Substitutions in a minibinder against a Methylobacterium DUF488 domain-containing protein

A histidine flanked by leucines near the end of a helix marked the site examined here, on a DUF488 domain-containing protein from an unclassified Methylobacterium. The binder was a helical miniprotein of 70 residues. All structures and effects on binding came from computation, and none from experiment.

Target sequence: MTIKTGYWGLKLGPDHIAIGVSRGVPRWLKAVPPRLPETFPGAWFQTARTEEYRARYAQILGRLDPVDIVARIDQLAQGRIPVLTCYERPNAGQWCHRSFLSCWLCLHLGLVVEEYGLEGQGFAASHPLLPAEYRVPLGSPSPAATVVCTRRGIPLGNPQNDRPDYE

Starting binder sequence: NAKARRLLKRFDRAELKRMERHVKRRLREKKAAADAGDKSPEAKRERRFLRRMLKDTQAELRYLRRRAGQ

Here is the predicted structure of the unmutated complex.
């Protein structure tokens, strides 16, 4: 079973399907995408500072059963490869909750959930705002894990600064 | 349980073996935390989840082994 993360602007192959994990979706979508509301951030996402956002989203995930979430993703995917999709682009220099979700699935189930188009690069695990329990220690044998939080020059900021204009 | 067993049938043998190793590692970590004093209800619930997950994963691995042996 394969699960990936991505952003709304991706051109997915025909064997992939975007599953929305953002509270909104782009207006330019021709059809309503399948969505996973259990994984949305709460209304606090607009105003929460970094540590509050991190703690509150960890609480949302802490109430979920990882097996139930993967079963829901698989049902929504309808035989295609699910891509858990939100707005933030990989090179924006800011974080997105899909990285928490990727690391949460890895933490609890050992699933490797990679960013579409960045497979093998450890994109989600390198996110500077991950809770410590999601981070892989420096010197881990996994090559993806060694793409490493220690290279952070990016200032921690308000999560809402990455939001697209067309929500 | 029935939902978990249905999900695990979508995993191949290599994926199930990786999951088994991962769940065993997580159980060792949670047991060490409990021995160090983490007795919260949340910690207990997670240990129960991991034990159930390990049992179901091992059961699916045994099922695949029996089928391969026939």
């Amino acid at each position: 079973m394969t699960i990936k993360t991505g952003y709304w602007g991706l051109k997915l192959g025909p064997d992939h399907i975007a599953i929305g994990v953002s509270r909104g979706v782009p207006r330019w979508l021709k059809a309503v995408p399948p969505r996973l509301p259990e994984t949305f951030p709460g209304a606090w996402f607009q105003t929460a500072r970094t540590e509050e956002y991190r703690a509150r989203y960890a609480q949302i995930l802490g109430r979920l059963d990882p097996v139930d979430i993967v079963a829901r993703i698989d049902q929504l995917a309808q035989g295609r490869i699910p891509v858990l999709t939100c707005y933030e682009r990989p090179n924006a220099g800011q974080w997105c909750h899909r990285s928490f979700l990727s690391c949460w699935l890895c933490l609890h189930l050992g699933l490797v959930v990679e960013e579409y188009g960045l497979e093998g690069q450890g994109f989600a695990a390198s996110h500077p705002l991950l809770p410590a329990e999601y981070r892989v220690p420096l010197g881990s044998p996994s090559p993806a894990a060694t793409v490493v939080c220690t290279r952070r020059g990016i200032p921690l900021g308000n999560p809402q600064n990455d939001r697209p204009d067309y929500e | 349980n029935a939902k978990a067993r249905r999900l695990l049938k979508r995993f191949d043998r290599a994926e199930l073996k990786r999951m088994e190793r991962h769940v065993k590692r997580r159980l060792r970590e949670k047991k060490a935390a409990a021995d160090a004093g983490d007795k919260s209800p949340e910690a207990k619930r997670e240990r129960r989840f991991l034990r159930r997950m390990l049992k179901d994963t091992q059961a699916e691995l045994r099922y695949l082994r029996r089928r391969a042996g026939q």

At each step, a script made substitutions in the parent, meaning the best binder so far, and the variant was compared with it. Substituted positions always belong to the binder.

In the variant with K to Y at position 30, predicted binding was far stronger than in the starting design. The start could not be placed reliably on the target, whereas the variant could. Yet Y30, in the binder's second helix, held no persistent contact, so the contacts did not explain the gain. This variant became the parent.

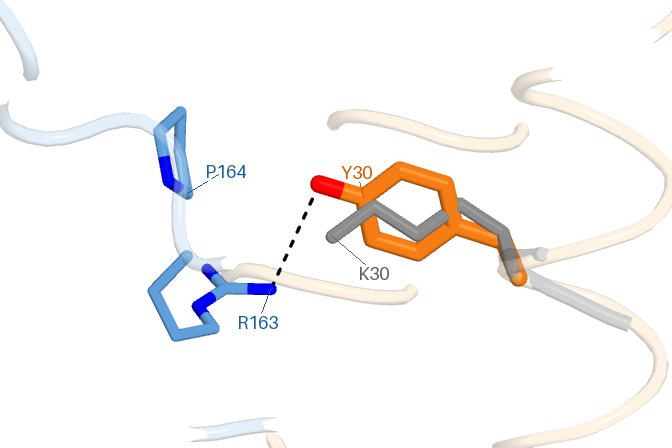
Position 30 near target R163 and P164, with the old binder laid onto the new pose, the old K in gray, the new Y in orange and target residues in blue. In every panel, a dashed line is a polar contact in that particular model; the text follows the consensus of the predictions, so the two can differ.

Following E to T at position 15 and D to Y at position 38, the complex showed greatly improved predicted binding. E15, in the second helix, had hydrogen bonded to the backbone of target M1, while T15 only grazed target L111. In a loop, Y38 lay against target I154, where D38 had lacked a partner. The binder shifted, bringing its L7 onto target A71 and its M19 onto target L111. Added nonpolar contact may have helped, although neither substitution could be credited alone. Both were carried forward.

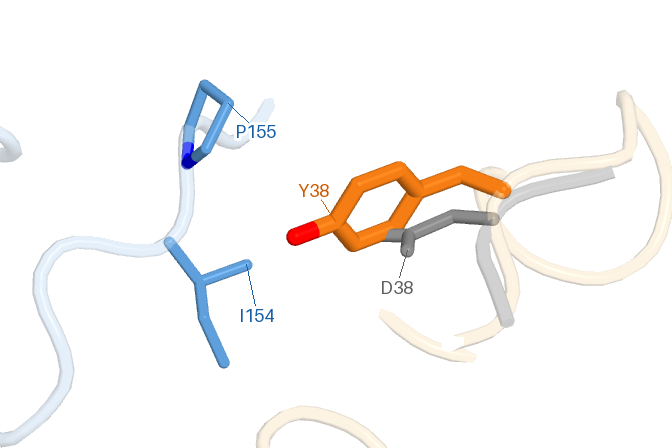
D to Y at position 38 beside target I154 and P155, with the old binder laid onto the new pose.

With F to S at position 11, A to L at 43, F to Y at 49 and M to Q at 53, predicted binding suffered severely. No reliable pose remained. In the parent, the loop residue F11 had covered target M1 and L111. Along the third helix, A43 had brushed target I154, F49 had rested on P66 and V67, and M53 on L109. Making several of these nonpolar contacts more polar was a plausible cause.

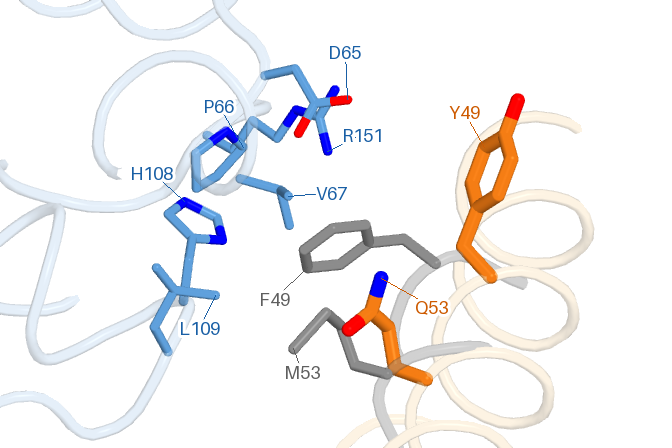
F to Y at position 49 and M to Q at 53, laid onto the parent's pose near target P66, V67, H108 and L109.

Once L to N at position 7 and Y to K at position 30 were introduced, the design became a far weaker binder in the model. It lost its defined placement. L7, in the first helix, had sat against target V67, V70 and A71, a greasy patch probably ill suited to an amide. Y30 had by then settled against target I154 and L156, and its reversion could also have contributed.

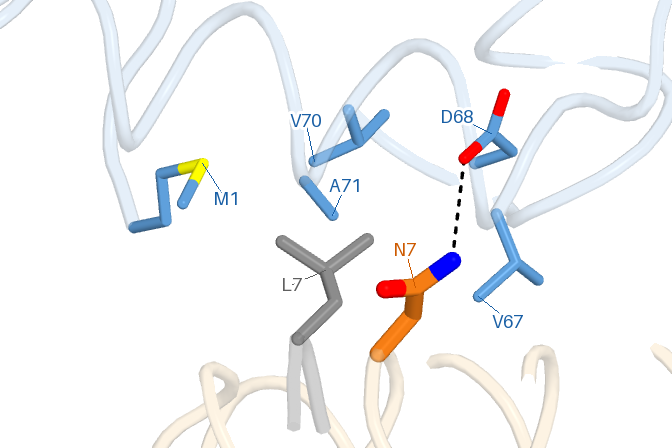
L to N at position 7 beside target V67, V70 and A71.

Applied together, A to P at position 4, R to H at 21, R to N at 25 and Y to N at 38 were predicted to be roughly neutral. P4 skimmed target V67 as A4 had, and positions 21 and 25 had no lasting partners before or after. N38 gave up the contact with target I154, while a shift brought binder R10 against target M1. The Y38 contact thus appeared dispensable in this combination. The parent was retained.

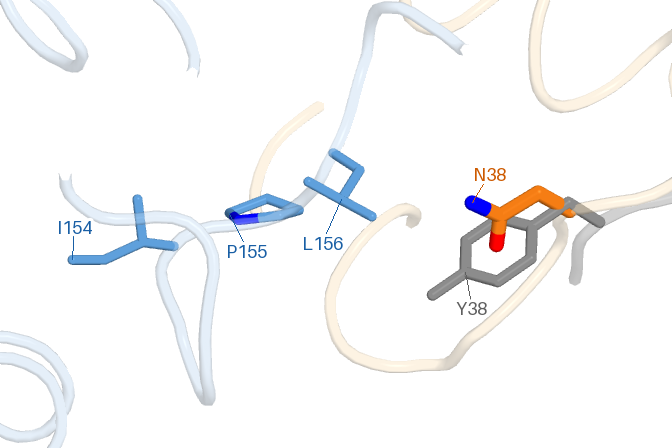
Y to N at position 38 near target I154, P155 and L156.

The next step combined R to W at position 25 with E to L at position 46. It was predicted to hurt binding badly. Position 25 still had no stable contact. E46, in the third helix, had hydrogen bonded to target H108, whereas leucine could only lean on the ring, and the binder moved. Losing that polar pairing may have mattered, but its effect was not separated from that of the tryptophan.

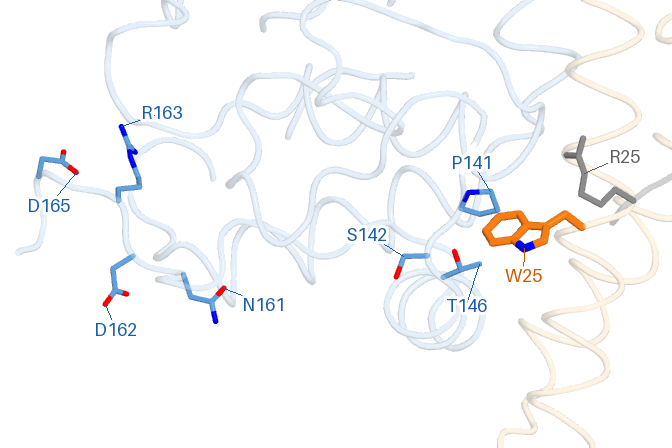
R to W at position 25 near target N161, D162, R163 and D165.

In the variant with L to V at position 7 and F to P at position 49, modelled binding was weaker than in the parent. V7 kept the contacts with target V67, V70 and A71, but P49 lost those with P66 and V67. In the shifted pose, binder R10 reached target M1 and binder F11 reached V70, while E46 lost its hydrogen bond to target H108. Proline, which lacks an aromatic ring and disrupts helices, seemed the likelier cause.

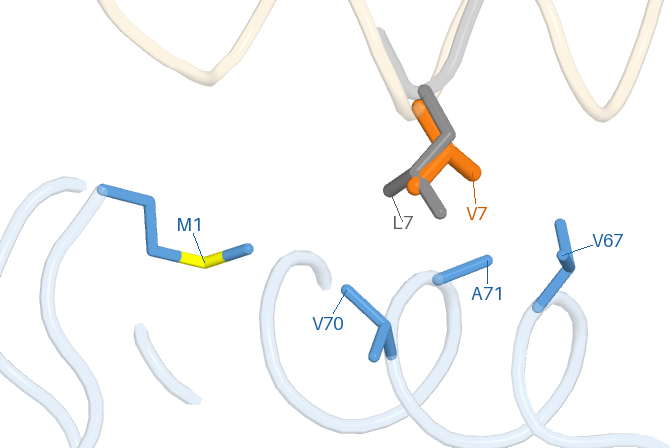
L to V at position 7 beside target V67, V70 and A71.

Following R to Q at position 25 and Y to A at position 30, the complex showed essentially unchanged predicted binding. Q25, like the arginine, had no regular partner. A30 no longer reached target I154 or L156, and the pose shifted. Despite the earlier gain from tyrosine, its packing there seemed unnecessary in this background. Neither substitution was kept.

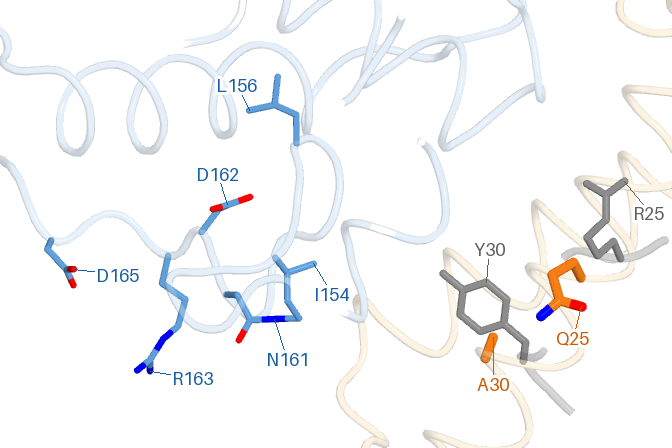
R to Q at position 25 and Y to A at 30, near target I154, L156, D162 and R163.

With F to H at position 49 alone, predicted binding fell sharply. The variant could not be positioned with confidence. Histidine retained a flat ring, but a smaller and more polar one, suggesting that target P66 and V67 needed the hydrophobic face of phenylalanine.

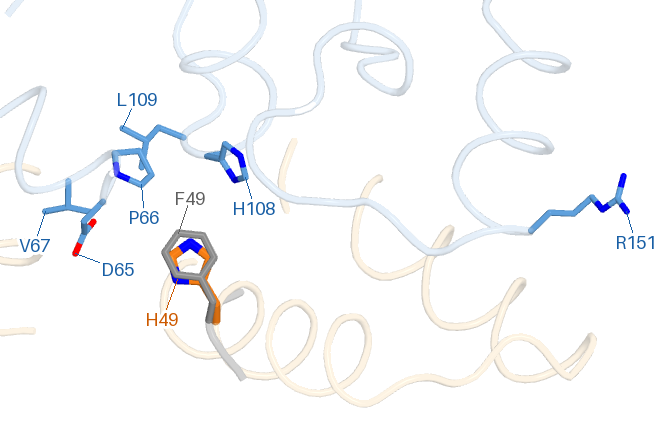
F to H at position 49 near target P66, V67, H108 and L109.

Once L to V at position 7, R to V at 10, R to K at 26 and M to E at 53 were introduced, the design was expected to bind far more weakly. No dependable pose was found. R10, in the first helix, had packed and formed a salt bridge with target D74, and its backbone had hydrogen bonded to that of M1. Binder L7 had covered target V67, V70 and A71, R26 had lain on L107, and M53 on L109. Removing the salt bridge and placing a charge beside a leucine were both plausible liabilities.

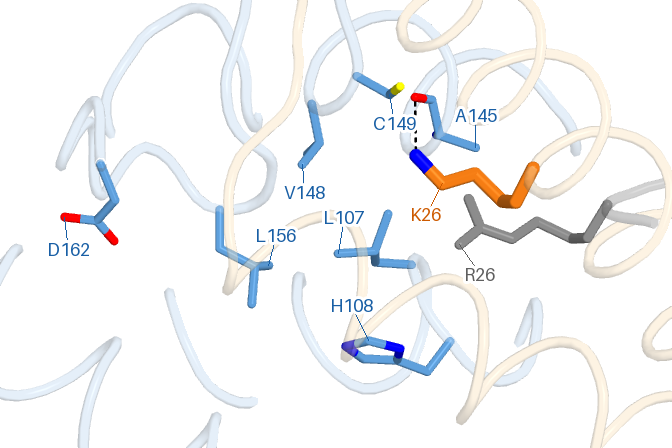
R to K at position 26 near target L107, H108 and L156.

Applied alone, Y in place of L at position 7 was predicted to be strongly detrimental. Tyrosine still touched target V67, V70 and A71, but the binder shifted and its F11 came against V70. The patch probably accommodated a compact aliphatic side chain better than a large polar ring.

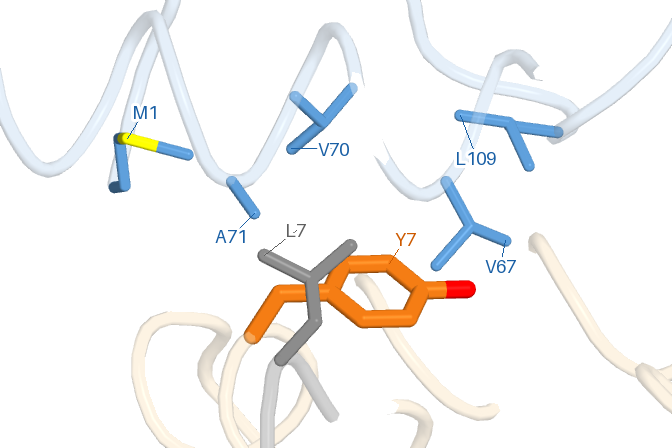
L to Y at position 7 beside target V67, V70 and A71.

Another step introduced H to Y at position 22. This greatly weakened computed binding. H22, in the second helix, had hydrogen bonded to the backbone of target C106 and L107 and packed against L107 and G110. Tyrosine preserved these contacts and added L109, but the pose moved and binder R26 came off target L107. The longer rigid side chain may have held the helix in a less favorable position.

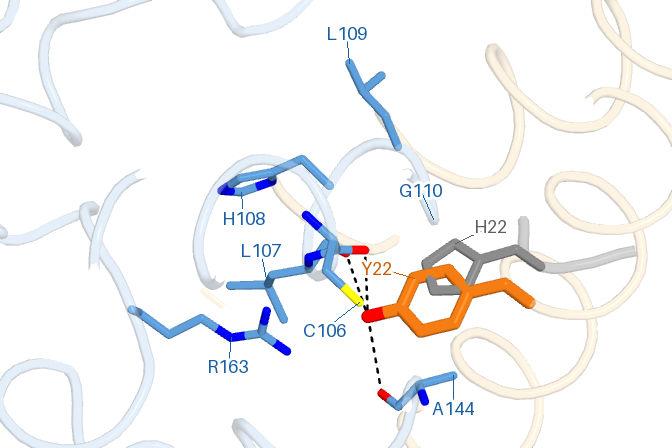
H to Y at position 22 beside target C106, L107, L109 and G110.

In the variant with L to W at position 50 and M to Q at position 53, predicted binding was much weaker than in the parent. L50 had only brushed target H108, whereas W50 spread over L107, L109 and G110. Q53 exchanged the methionine's packing on target L109 for a hydrogen bond to its backbone. The binder adopted a different pose, so these new contacts probably came at the expense of the original fit.

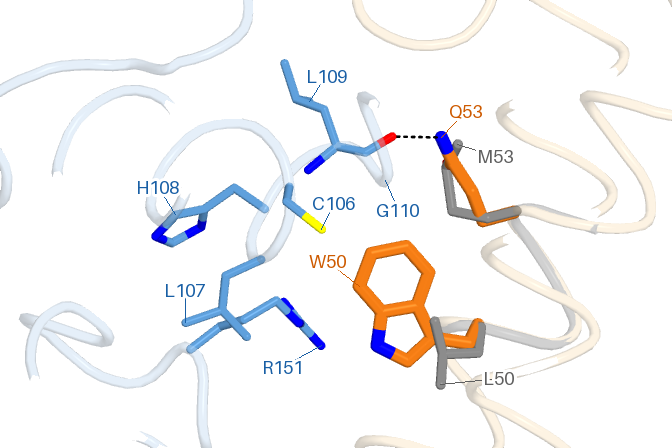
L to W at position 50 and M to Q at 53 near target L107 to G110, with the old binder laid onto the new pose.

Following A to K at position 4, the complex showed severely impaired binding in the model. Lysine packed against target V67, which alanine had scarcely reached, and the pose shifted. This fuller contact offered no evident explanation for the loss.

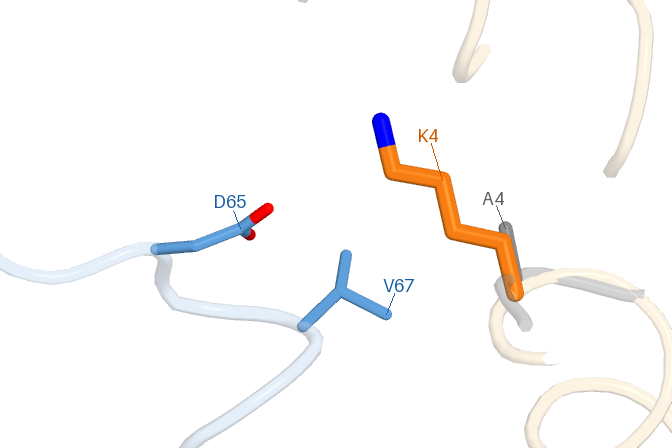
A to K at position 4 near target D65 and V67.

With F to L at position 49, predicted binding suffered heavily. Leucine did not maintain the contacts with target P66 and V67, and as the binder moved, its R26 left target L107. Together with the histidine result, this implied that neither a ring nor hydrophobicity sufficed by itself.

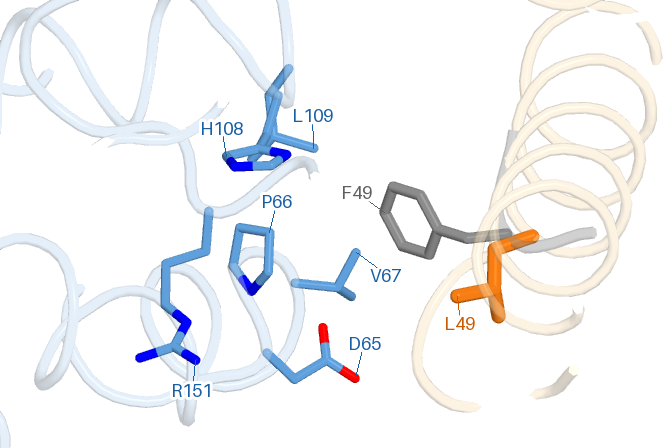
F to L at position 49 near target P66, V67, H108 and L109.

Once R to Y at position 10 was introduced, the design became a far weaker binder by prediction. It had no well-defined pose. Tyrosine could in principle keep the backbone hydrogen bond to target M1, but not the salt bridge to D74, which pointed to the positive charge as an anchor.

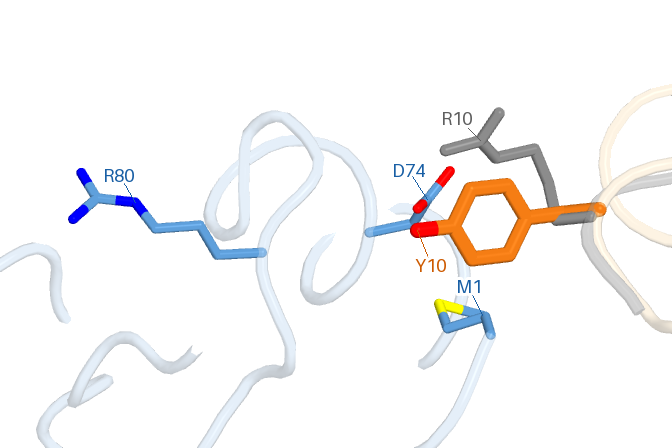
R to Y at position 10, laid onto the parent's pose near target M1, D74 and R80.

Applied together, A to R at position 4, E to A at 42, R to D at 52 and R to K at 65 were predicted to be beneficial. R4 packed against target V67, while A42, in the third helix, gave up the glutamate's contacts with target R152 and I154. Positions 52 and 65 formed no lasting contacts in either design. The pose shifted, and binder M19 left target L109. Since lysine at position 4 had also reached V67 and fared poorly, that contact could not readily explain the gain. All four substitutions passed into the new parent.

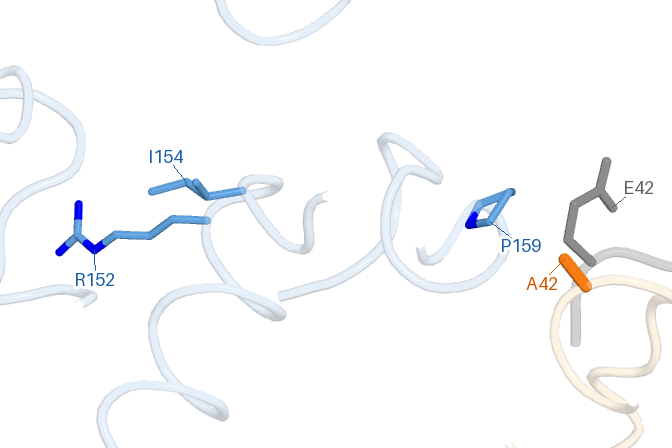
E to A at position 42 near target R152, I154 and P159.

The next step combined H to R at position 22, K to R at 39, A to M at 43 and E to D at 46. It left predicted binding about the same. R22 hydrogen bonded to the backbone of target G110 and D165 instead of C106 and L107, and still packed on G110. R39 lost a glancing contact with target Q160, and position 43 remained unengaged. D46 touched target H108 without the hydrogen bond. In the shifted pose, binder L50 packed on H108, and binder R10 lost its packing on target D74. Gains and losses may have cancelled, and the parent was kept.

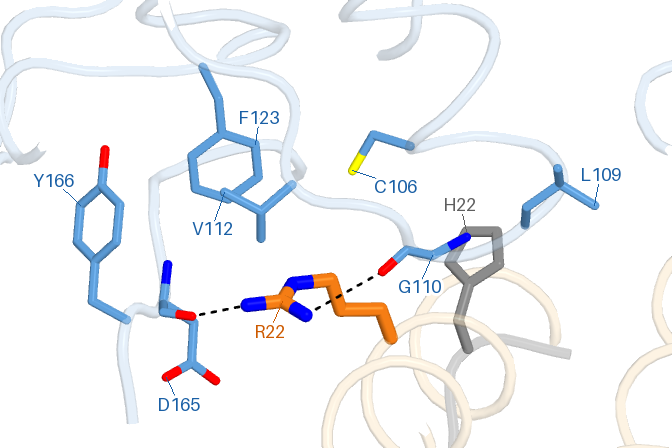
H to R at position 22 near target C106, G110 and D165.

In the variant with Y to L at position 30 and E to N at position 46, modelled binding was weaker than in the parent. Y30 had no persistent contact in this parent, nor did leucine make one. N46 only grazed target H108 and I154, losing the hydrogen bond to H108 as the pose shifted. Aspartate had been tolerated here while leucine and asparagine accompanied losses, hinting that acidity mattered, though none was tested alone.

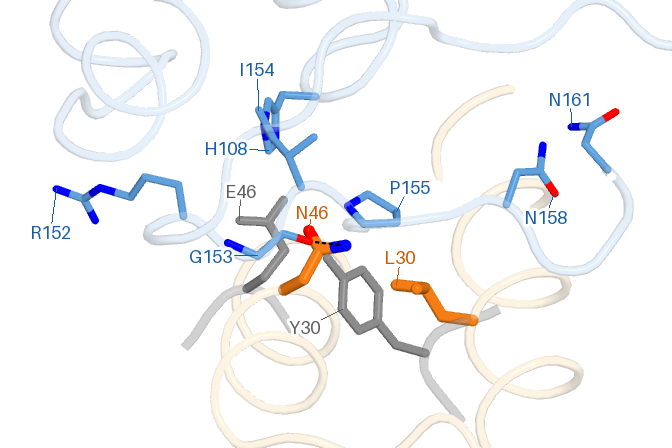
E to N at position 46 and Y to L at 30, near target H108, R152 and I154.

The best design overall therefore carried A to R at position 4, E to T at 15, K to Y at 30, D to Y at 38, E to A at 42, R to D at 52 and R to K at 65. It had a confidently modelled interface and far stronger predicted binding than the start.

Final binder sequence: NAKRRRLLKRFDRATLKRMERHVKRRLREYKAAADAGYKSPAAKRERRFLRDMLKDTQAELRYLKRRAGQ

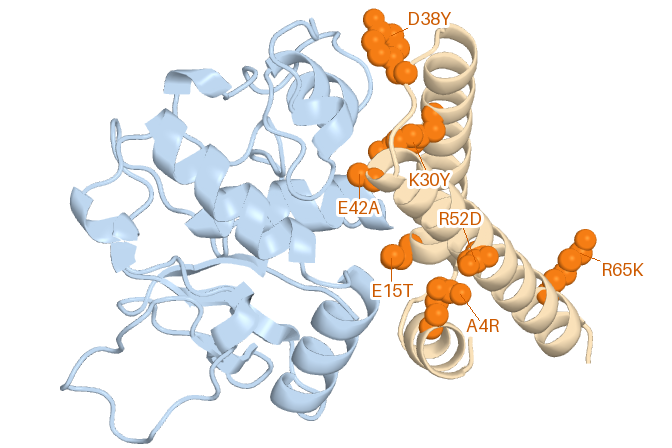
The final complex, with the target in pale blue, the binder in pale orange and side chains differing from the start as orange spheres.

The predictions favored a binder that covered the target's nonpolar surface with closely fitted side chains, most of them present from the start. Single substitutions supported a compact aliphatic residue, L7, on target V67, V70 and A71, and a hydrophobic aromatic ring, F49, on target P66, V67, H108 and L109. They also supported the positive R10 at target D74 and the small hydrogen-bonding H22 at the backbone of target C106 and L107, although arginine at 22 was tolerated in combination.

Evidence was less direct for an acidic residue at 46 facing target H108, and for nonpolar F11 on target M1 and L111 and M53 on L109. Binder K3 paired with target D68, while binder R4, R18, M19 and R26 packed on target V67, V112, L111 and L107, respectively. Contacts with target I154 appeared dispensable. The predictions argued against tyrosine at 7, 10 or 22, histidine or leucine at 49, and lysine at 4, and more tentatively against tryptophan at 50 or polar residues on the hydrophobic patches. Extra contacts alone were a poor guide to predicted binding when they came with a displaced binder.